The target is a Spo0A C-terminal domain-containing protein (Spo0A is a sporulation initiation factor) from an unclassified Faecalibacterium.

Target sequence: MDKKNVLLDILRPFGIVSQYAGCAQLIRAVELTLENPDAIQAVHKQIYAVIAKEYGIQPKSVESNIRTVSAVAWATDPVRLKKVAGFSLHGQPSAVEFIEIFSNYMQRKDMKETVHS

Starting nanobody, numbered sequentially along the chain: QVQLVESGGGLVQAGGSLRLSCAASGRTSDIILLGWFRQAPGKERDIVAAIILIVGKLYYADSVKGRFTISRDNAKNTVYLQMNSLKPEDTAVYYCNAIENDPERGFMYQSWGQGTQVTVSS

All structures and binding effects described here are predicted by computation, and none is measured in a laboratory.

Q: What does changing the binder's leucine 33 to proline, in CDR1, do to complex formation?

A: Complex formation is predicted to be strongly disfavoured, and the edit is dropped. Leu33 only grazes the target's Val72 and Ala75, yet with proline no reliable binding pose emerges. Proline restricts the backbone and removes its amide hydrogen, so the damage may be to the nanobody's own shape.

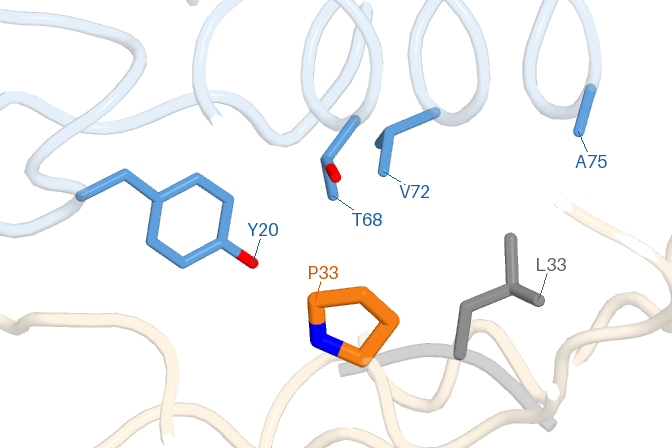
Leucine 33 to proline near the target's Tyr20, Thr68, Val72 and Ala75, with the old side chain gray, the new one orange and target residues blue. The close-ups each come from a single predicted structure, whose polar contacts are dashed; the text goes by what most predictions agree on, which may be fewer bonds.

Q: Does the phenylalanine 107 to glutamine variant, in CDR3, outperform the best design so far?

A: Yes, it is predicted to bind better, and Gln107 is carried forward. Phenylalanine rests against the target's Ile57 and Ser61, whereas glutamine forms a hydrogen bond with Ser61. A polar side chain seems to suit this serine's surroundings better than an aromatic ring does.

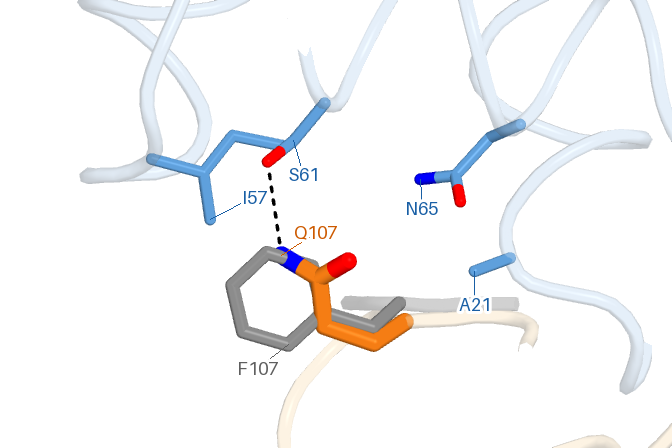
Phenylalanine 107 to glutamine beside the target's Ala21, Ile57, Ser61 and Asn65.

Q: Would asparagine 101 to phenylalanine and glycine 106 to leucine, both in CDR3, be worth keeping?

A: No, predicted binding declines steeply. Asn101 hydrogen-bonds to the target's backbone at Gln19 and Ala21 and lies against Tyr20, while the backbone of Gly106 bonds to the target's Asn65. The variant has no dependable pose. Phenylalanine cannot make those side-chain bonds and leucine may strain the loop, but the two effects cannot be separated.

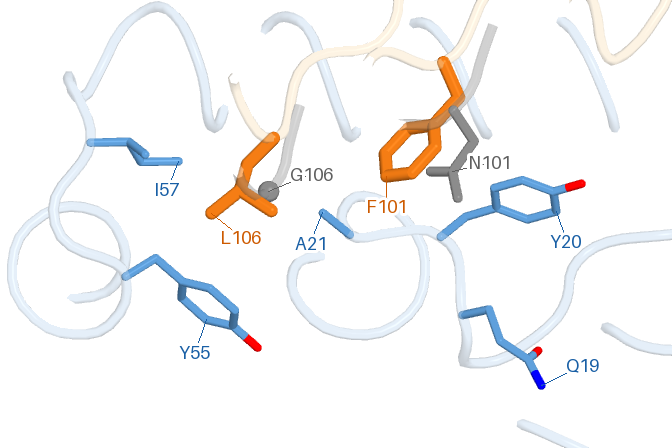
Asparagine 101 to phenylalanine and glycine 106 to leucine, with the target's Gln19, Tyr20, Ala21, Tyr55 and Ile57.

Q: Is isoleucine 99 to leucine, in CDR3, an improvement on the best design so far?

A: No, it is predicted to be a large step backward. Ile99 sits against the target's Thr68, and with leucine the complex cannot be placed with confidence. The two side chains are equally large but branch at different carbons, which suggests that shape matters here.

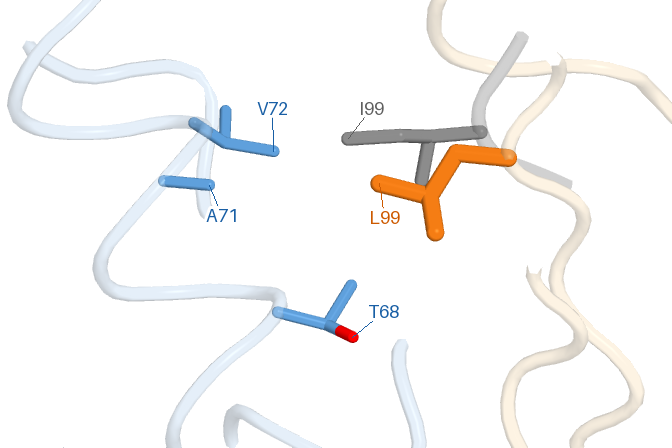
Isoleucine 99 to leucine next to the target's Thr68, Ala71 and Val72.

Q: How should methionine 108 to tyrosine, in CDR3, rank against the best design so far?

A: Far below it in predicted binding. Met108 nestles among the target's Tyr20, Thr68 and Val69, and its backbone hydrogen-bonds to Asn65. Tyrosine yields no credible pose, perhaps because a rigid ring cannot follow the space that a slim, flexible chain fills.

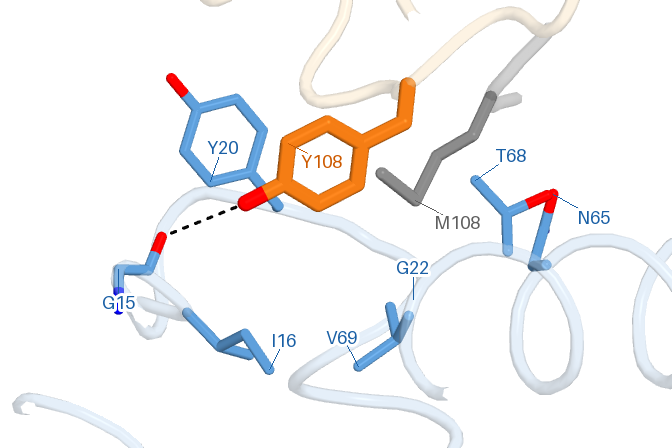
Methionine 108 to tyrosine among the target's Tyr20, Asn65, Thr68 and Val69.

Q: What do isoleucine 54 to glycine and glycine 56 to arginine, both in CDR2, mean for target engagement?

A: Engagement is predicted to be stronger, and both edits are kept. Ile54 leans on the target's Tyr20, which glycine hardly reaches, and position 56 has no lasting target contact before or after. The contacts do not explain the gain, and neither edit can be credited alone.

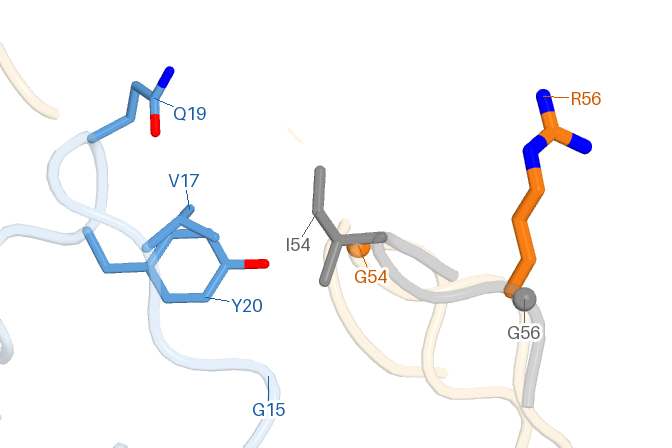
Isoleucine 54 to glycine and glycine 56 to arginine, with the target's Gly15, Val17, Gln19 and Tyr20.

Q: How do valine 55 to tyrosine in CDR2 and methionine 108 to isoleucine in CDR3 affect complex formation?

A: It is predicted to be strongly disfavoured, so neither stays. Tyr55 keeps valine's contact with the target's Gly15, reaches Thr76 and hydrogen-bonds to the backbone of Pro13 and Gly15. Ile108 still meets the target's Tyr20 and Thr68 but loses Val69 and Asn65, backbone bond included.

The pose shifts too. The binder's Tyr59 gains the target's Trp74, but Leu33 leaves Val72 and Asn101 loses its bonds to Gln19 and Ala21. The new contacts apparently cannot make up for those lost, though either edit could be responsible.

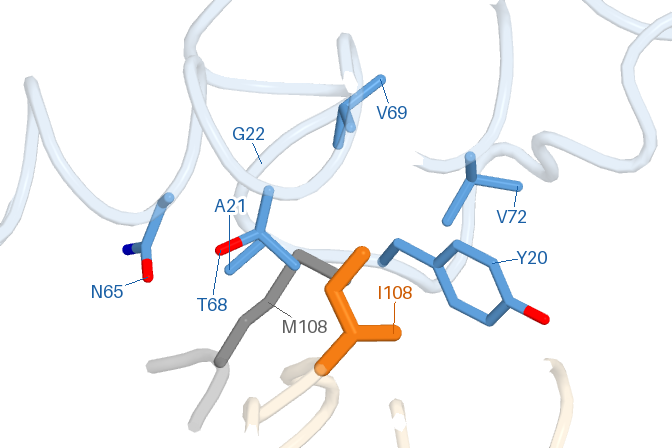
Methionine 108 to isoleucine among the target's Tyr20, Asn65, Thr68, Val69 and Val72.

Q: Does a variant with leucine 33 to isoleucine and asparagine 101 to glutamine outperform the best design so far?

A: No, it is predicted to underperform badly, with no trustworthy pose. Leu33 normally touches the target's Val72, and Asn101 grips the backbone on either side of Tyr20. Glutamine's extra carbon could put its amide out of register, although the changed branching at position 33 may also contribute.

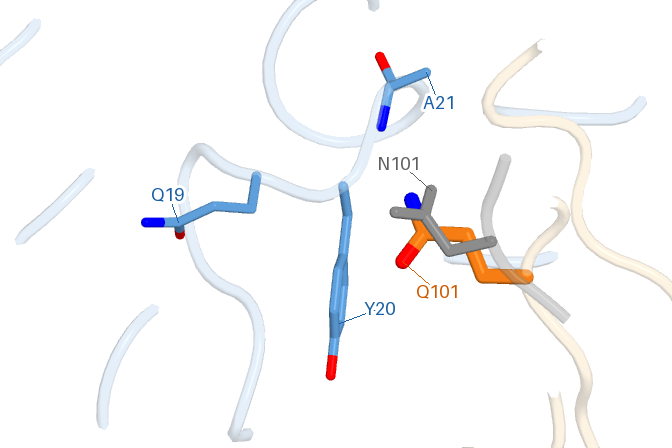
Asparagine 101 to glutamine beside the target's Gln19, Tyr20 and Ala21.

Q: If methionine 108 to aspartate were adopted, would it be worth keeping?

A: No, predicted binding falls sharply. Methionine's contacts with the target's Tyr20, Asn65, Thr68 and Val69 give way to a complex with no settled pose. Aspartate is short and charged, and burying it against this partly nonpolar patch is likely to be costly.

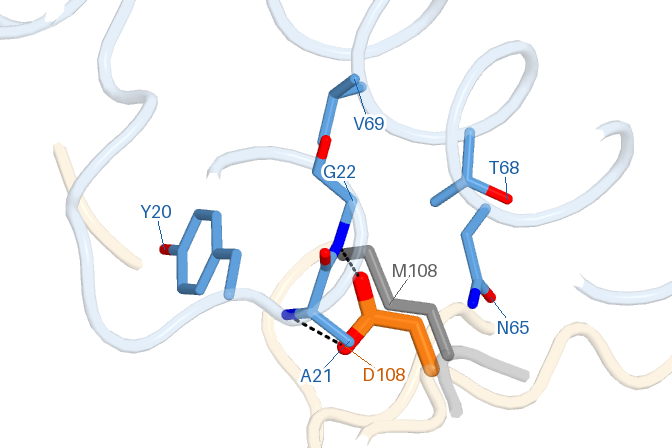
Methionine 108 to aspartate among the target's Tyr20, Asn65, Thr68 and Val69.

Q: Is isoleucine 32 to leucine, in CDR1, an improvement?

A: No, it is a predicted step backward. Both side chains lie against the target's Tyr20, so the contacts alone do not account for the decline. Isoleucine may simply fit the ring more closely.

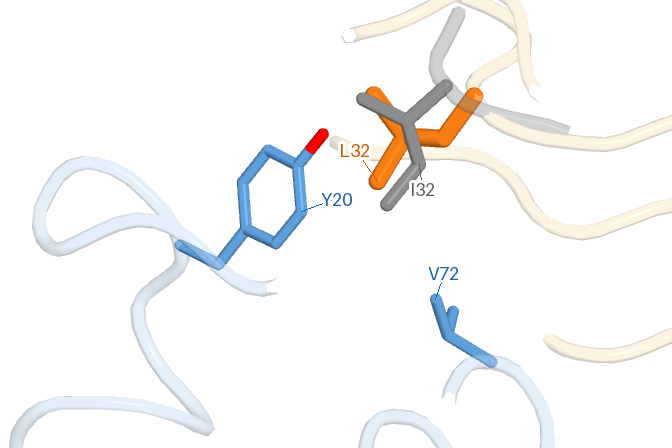
Isoleucine 32 to leucine near the target's Tyr20 and Val72.

Q: Where should isoleucine 99 to threonine rank against the best design so far?

A: Below it in predicted binding. Threonine branches as isoleucine does, but it is smaller and more polar, and firm contact with the target's Thr68 fades to a light touch. The loss of nonpolar packing is a plausible cause.

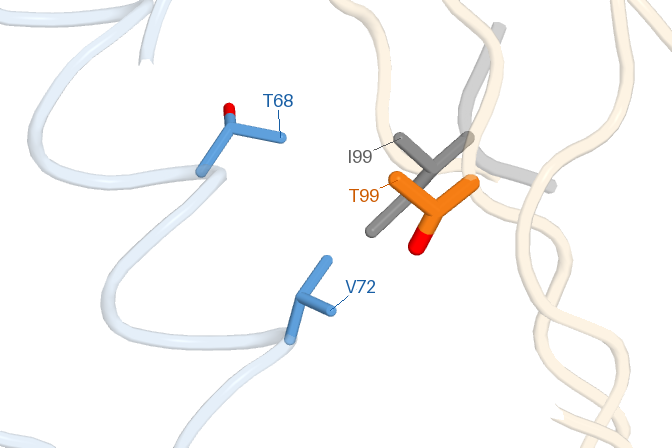
Isoleucine 99 to threonine next to the target's Thr68 and Val72.

Q: What is the consequence of isoleucine 99 to proline for target engagement?

A: Little change is predicted, and Ile99 stays. Proline preserves the packing on the target's Thr68. Elsewhere, the binder's Tyr59 gains a hydrogen bond and packing with the target's Trp74, Gln107 settles against Ile57, and Val55 leaves Gly15. Taken with leucine and threonine, this suggests that position 99 needs a nonpolar side chain with its bulk near the backbone.

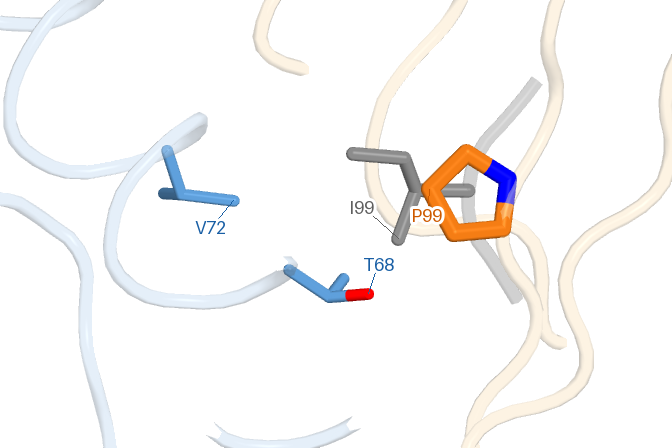
Isoleucine 99 to proline next to the target's Thr68 and Val72.

Q: What do asparagine 101 to isoleucine and glutamine 107 to threonine do to complex formation?

A: It is predicted to be heavily disfavoured, and both are discarded. Ile101 still meets the target's Tyr20 but cannot bond to the backbone of Gln19 and Ala21. Gln107 in this model only brushes the target's Ala21, Ile57, Ser61 and Asn65, and threonine brushes just Ala21.

As the pose moves, the binder's Gly106 and Met108 lose their backbone bonds to the target's Asn65, and Val55 leaves Gly15. New bonds from Gly106 to Ala21 and from Tyr59 to Trp74 do not appear to compensate. The loss of Asn101 is a likely contributor, but it is not tested alone.

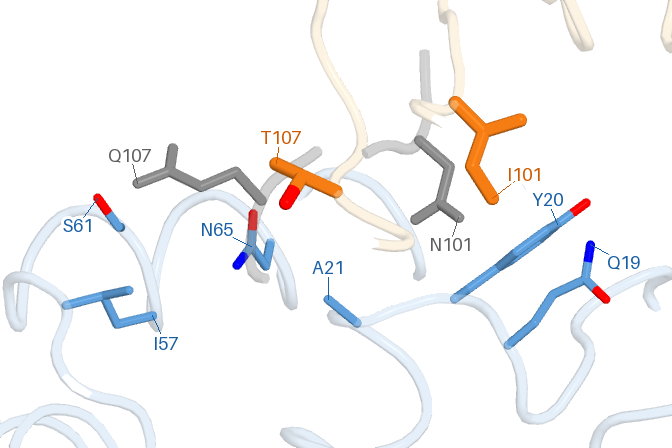
Asparagine 101 to isoleucine and glutamine 107 to threonine, with the target's Gln19, Tyr20, Ala21, Ser61 and Asn65.

Q: Does the glutamine 107 to aspartate variant outperform the best design so far?

A: No, predicted performance is on par, so glutamine remains. Aspartate skims the target's Ala21, Ser61 and Asn65 much as glutamine does, missing only Ile57. Polarity may therefore matter more here than any particular bond to Ser61.

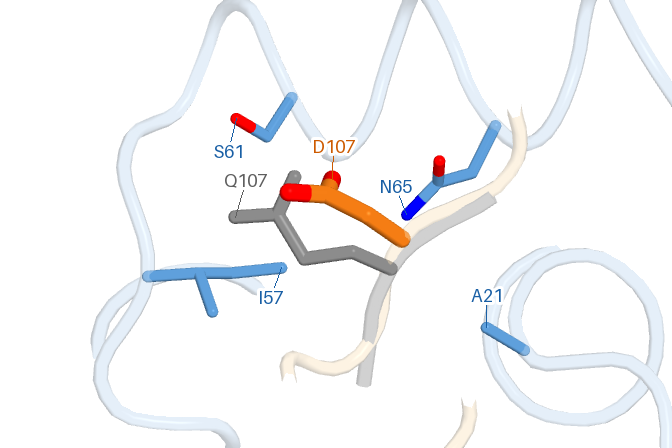
Glutamine 107 to aspartate beside the target's Ala21, Ile57, Ser61 and Asn65.

Q: Would tyrosine 59 to phenylalanine, in CDR2, be worth keeping?

A: Yes, predicted binding improves, and Phe59 joins the design. Tyrosine lies against the target's Ala75, while phenylalanine contacts both Ala75 and Pro78. Removing the hydroxyl probably lets the ring settle more easily onto these nonpolar residues.

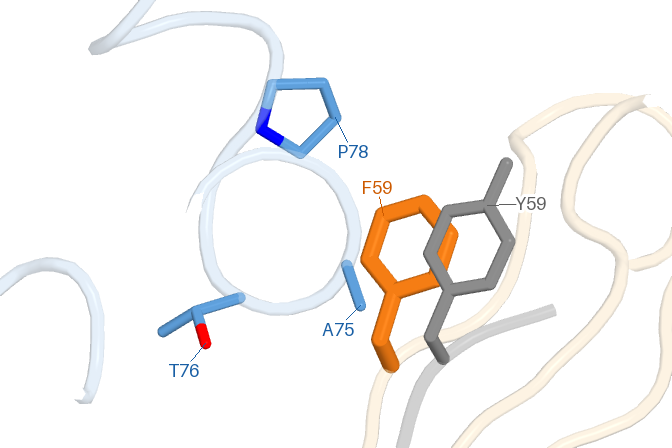
Tyrosine 59 to phenylalanine by the target's Ala75, Thr76 and Pro78.

Q: Is a variant with leucine 33 to tyrosine and methionine 108 to asparagine an improvement?

A: No, it is predicted to be a major setback. Tyr33, like leucine, only grazes the target's Val72 and Ala75. Asn108 retains Thr68 and the backbone bond to Asn65 and adds a bond to the target's Gly22 backbone, while the binder's Gly106 gains one to Gln25. However, methionine's packing on Tyr20, Ala21 and Val69 is gone, and the extra hydrogen bonds seem a poor substitute.

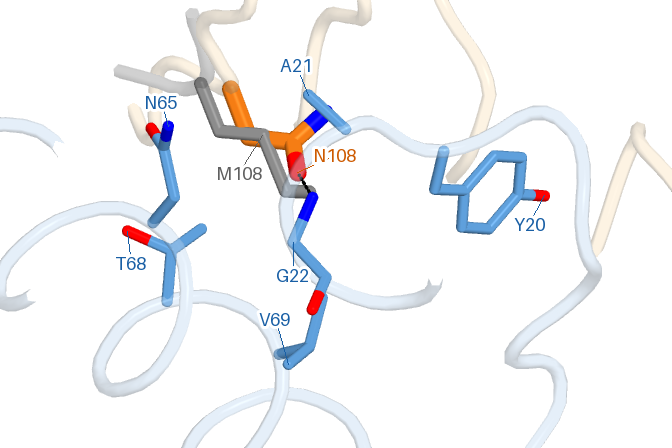
Methionine 108 to asparagine among the target's Tyr20, Ala21, Gly22, Asn65, Thr68 and Val69.

Q: How should leucine 33 to tyrosine alone rank against the best design so far?

A: Below it in predicted binding. Tyrosine keeps only a faint contact with the target's Ala75. The binder's Ile52 also loses the target's Thr76, and Ile99 loses Val72, as though the larger ring disturbs its neighbours. The decline is milder than for the pair, implying that Asn108 does harm of its own there.

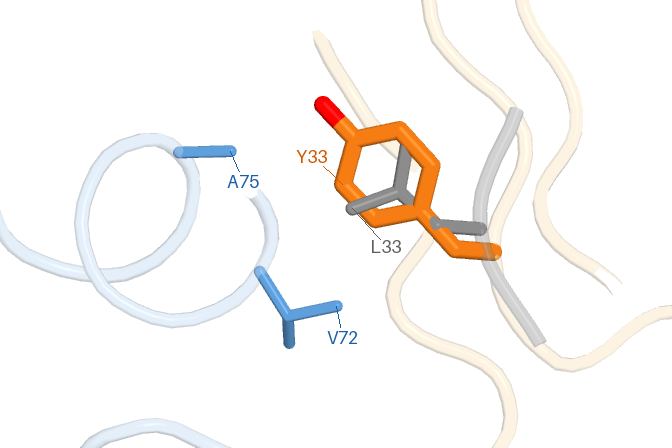
Leucine 33 to tyrosine near the target's Val72 and Ala75.

Q: What does glutamate 104 to alanine, in CDR3, mean for target engagement?

A: Essentially no change is predicted, and the edit is not taken up. Neither side chain makes a lasting contact with the target, which is consistent with this charge contributing little.

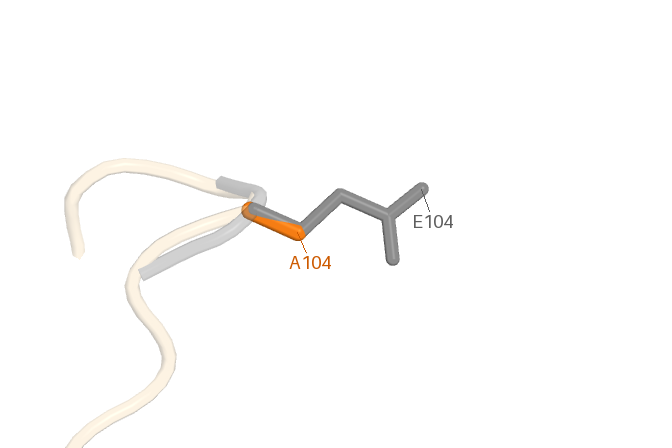
Glutamate 104 to alanine, with no target residue close enough to be drawn.

The best design overall carries isoleucine 54 to glycine, glycine 56 to arginine, tyrosine 59 to phenylalanine and phenylalanine 107 to glutamine. It is predicted to bind far better than the starting nanobody, with a confidently modelled interface.

Final sequence: QVQLVESGGGLVQAGGSLRLSCAASGRTSDIILLGWFRQAPGKERDIVAAIILGVRKLFYADSVKGRFTISRDNAKNTVYLQMNSLKPEDTAVYYCNAIENDPERGQMYQSWGQGTQVTVSS

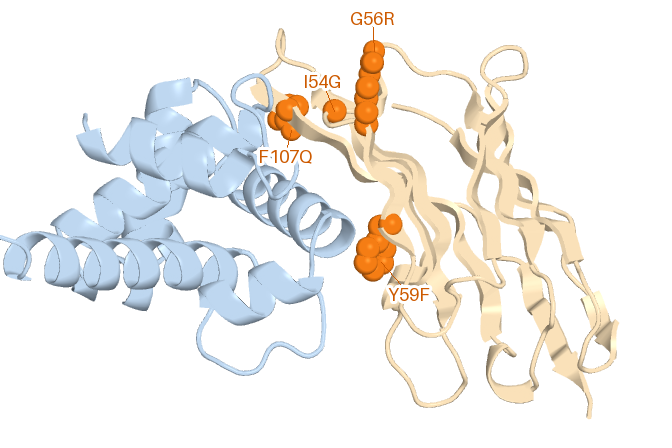
The whole final complex, with the target pale blue, the binder pale orange and side chains that differ from the start as orange spheres.

Against this target, the predictions favour an interface anchored by CDR3. Flexible, nonpolar Met108 fills the space between the target's Tyr20, Ala21, Thr68 and Val69, and the backbones of Gly106 and Met108 bond to Asn65. The short amide of Asn101 bonds to the target's backbone at Gln19 and Ala21, and every variant replacing it fares poorly, though always with a second edit. Position 99 prefers isoleucine or proline against the target's Thr68, and position 107 a polar residue such as glutamine or aspartate near Ser61.

Around this core, the predictions favour Ile32 on the target's Tyr20, leucine at binder position 33, and Phe59 on the target's Ala75 and Pro78. The binder's Ile47, Ile52 and Val55 add packing on Ala75, Thr76 and Gly15 respectively, and its Lys57 bonds to the Thr76 backbone. Gly54 and Arg56 are favoured as a pair, for unclear reasons.

The predictions argue against aromatic, charged or short polar residues at binder position 108, proline or tyrosine at 33, threonine at 99, and even the seemingly mild swap of isoleucine for leucine at 32 or 99.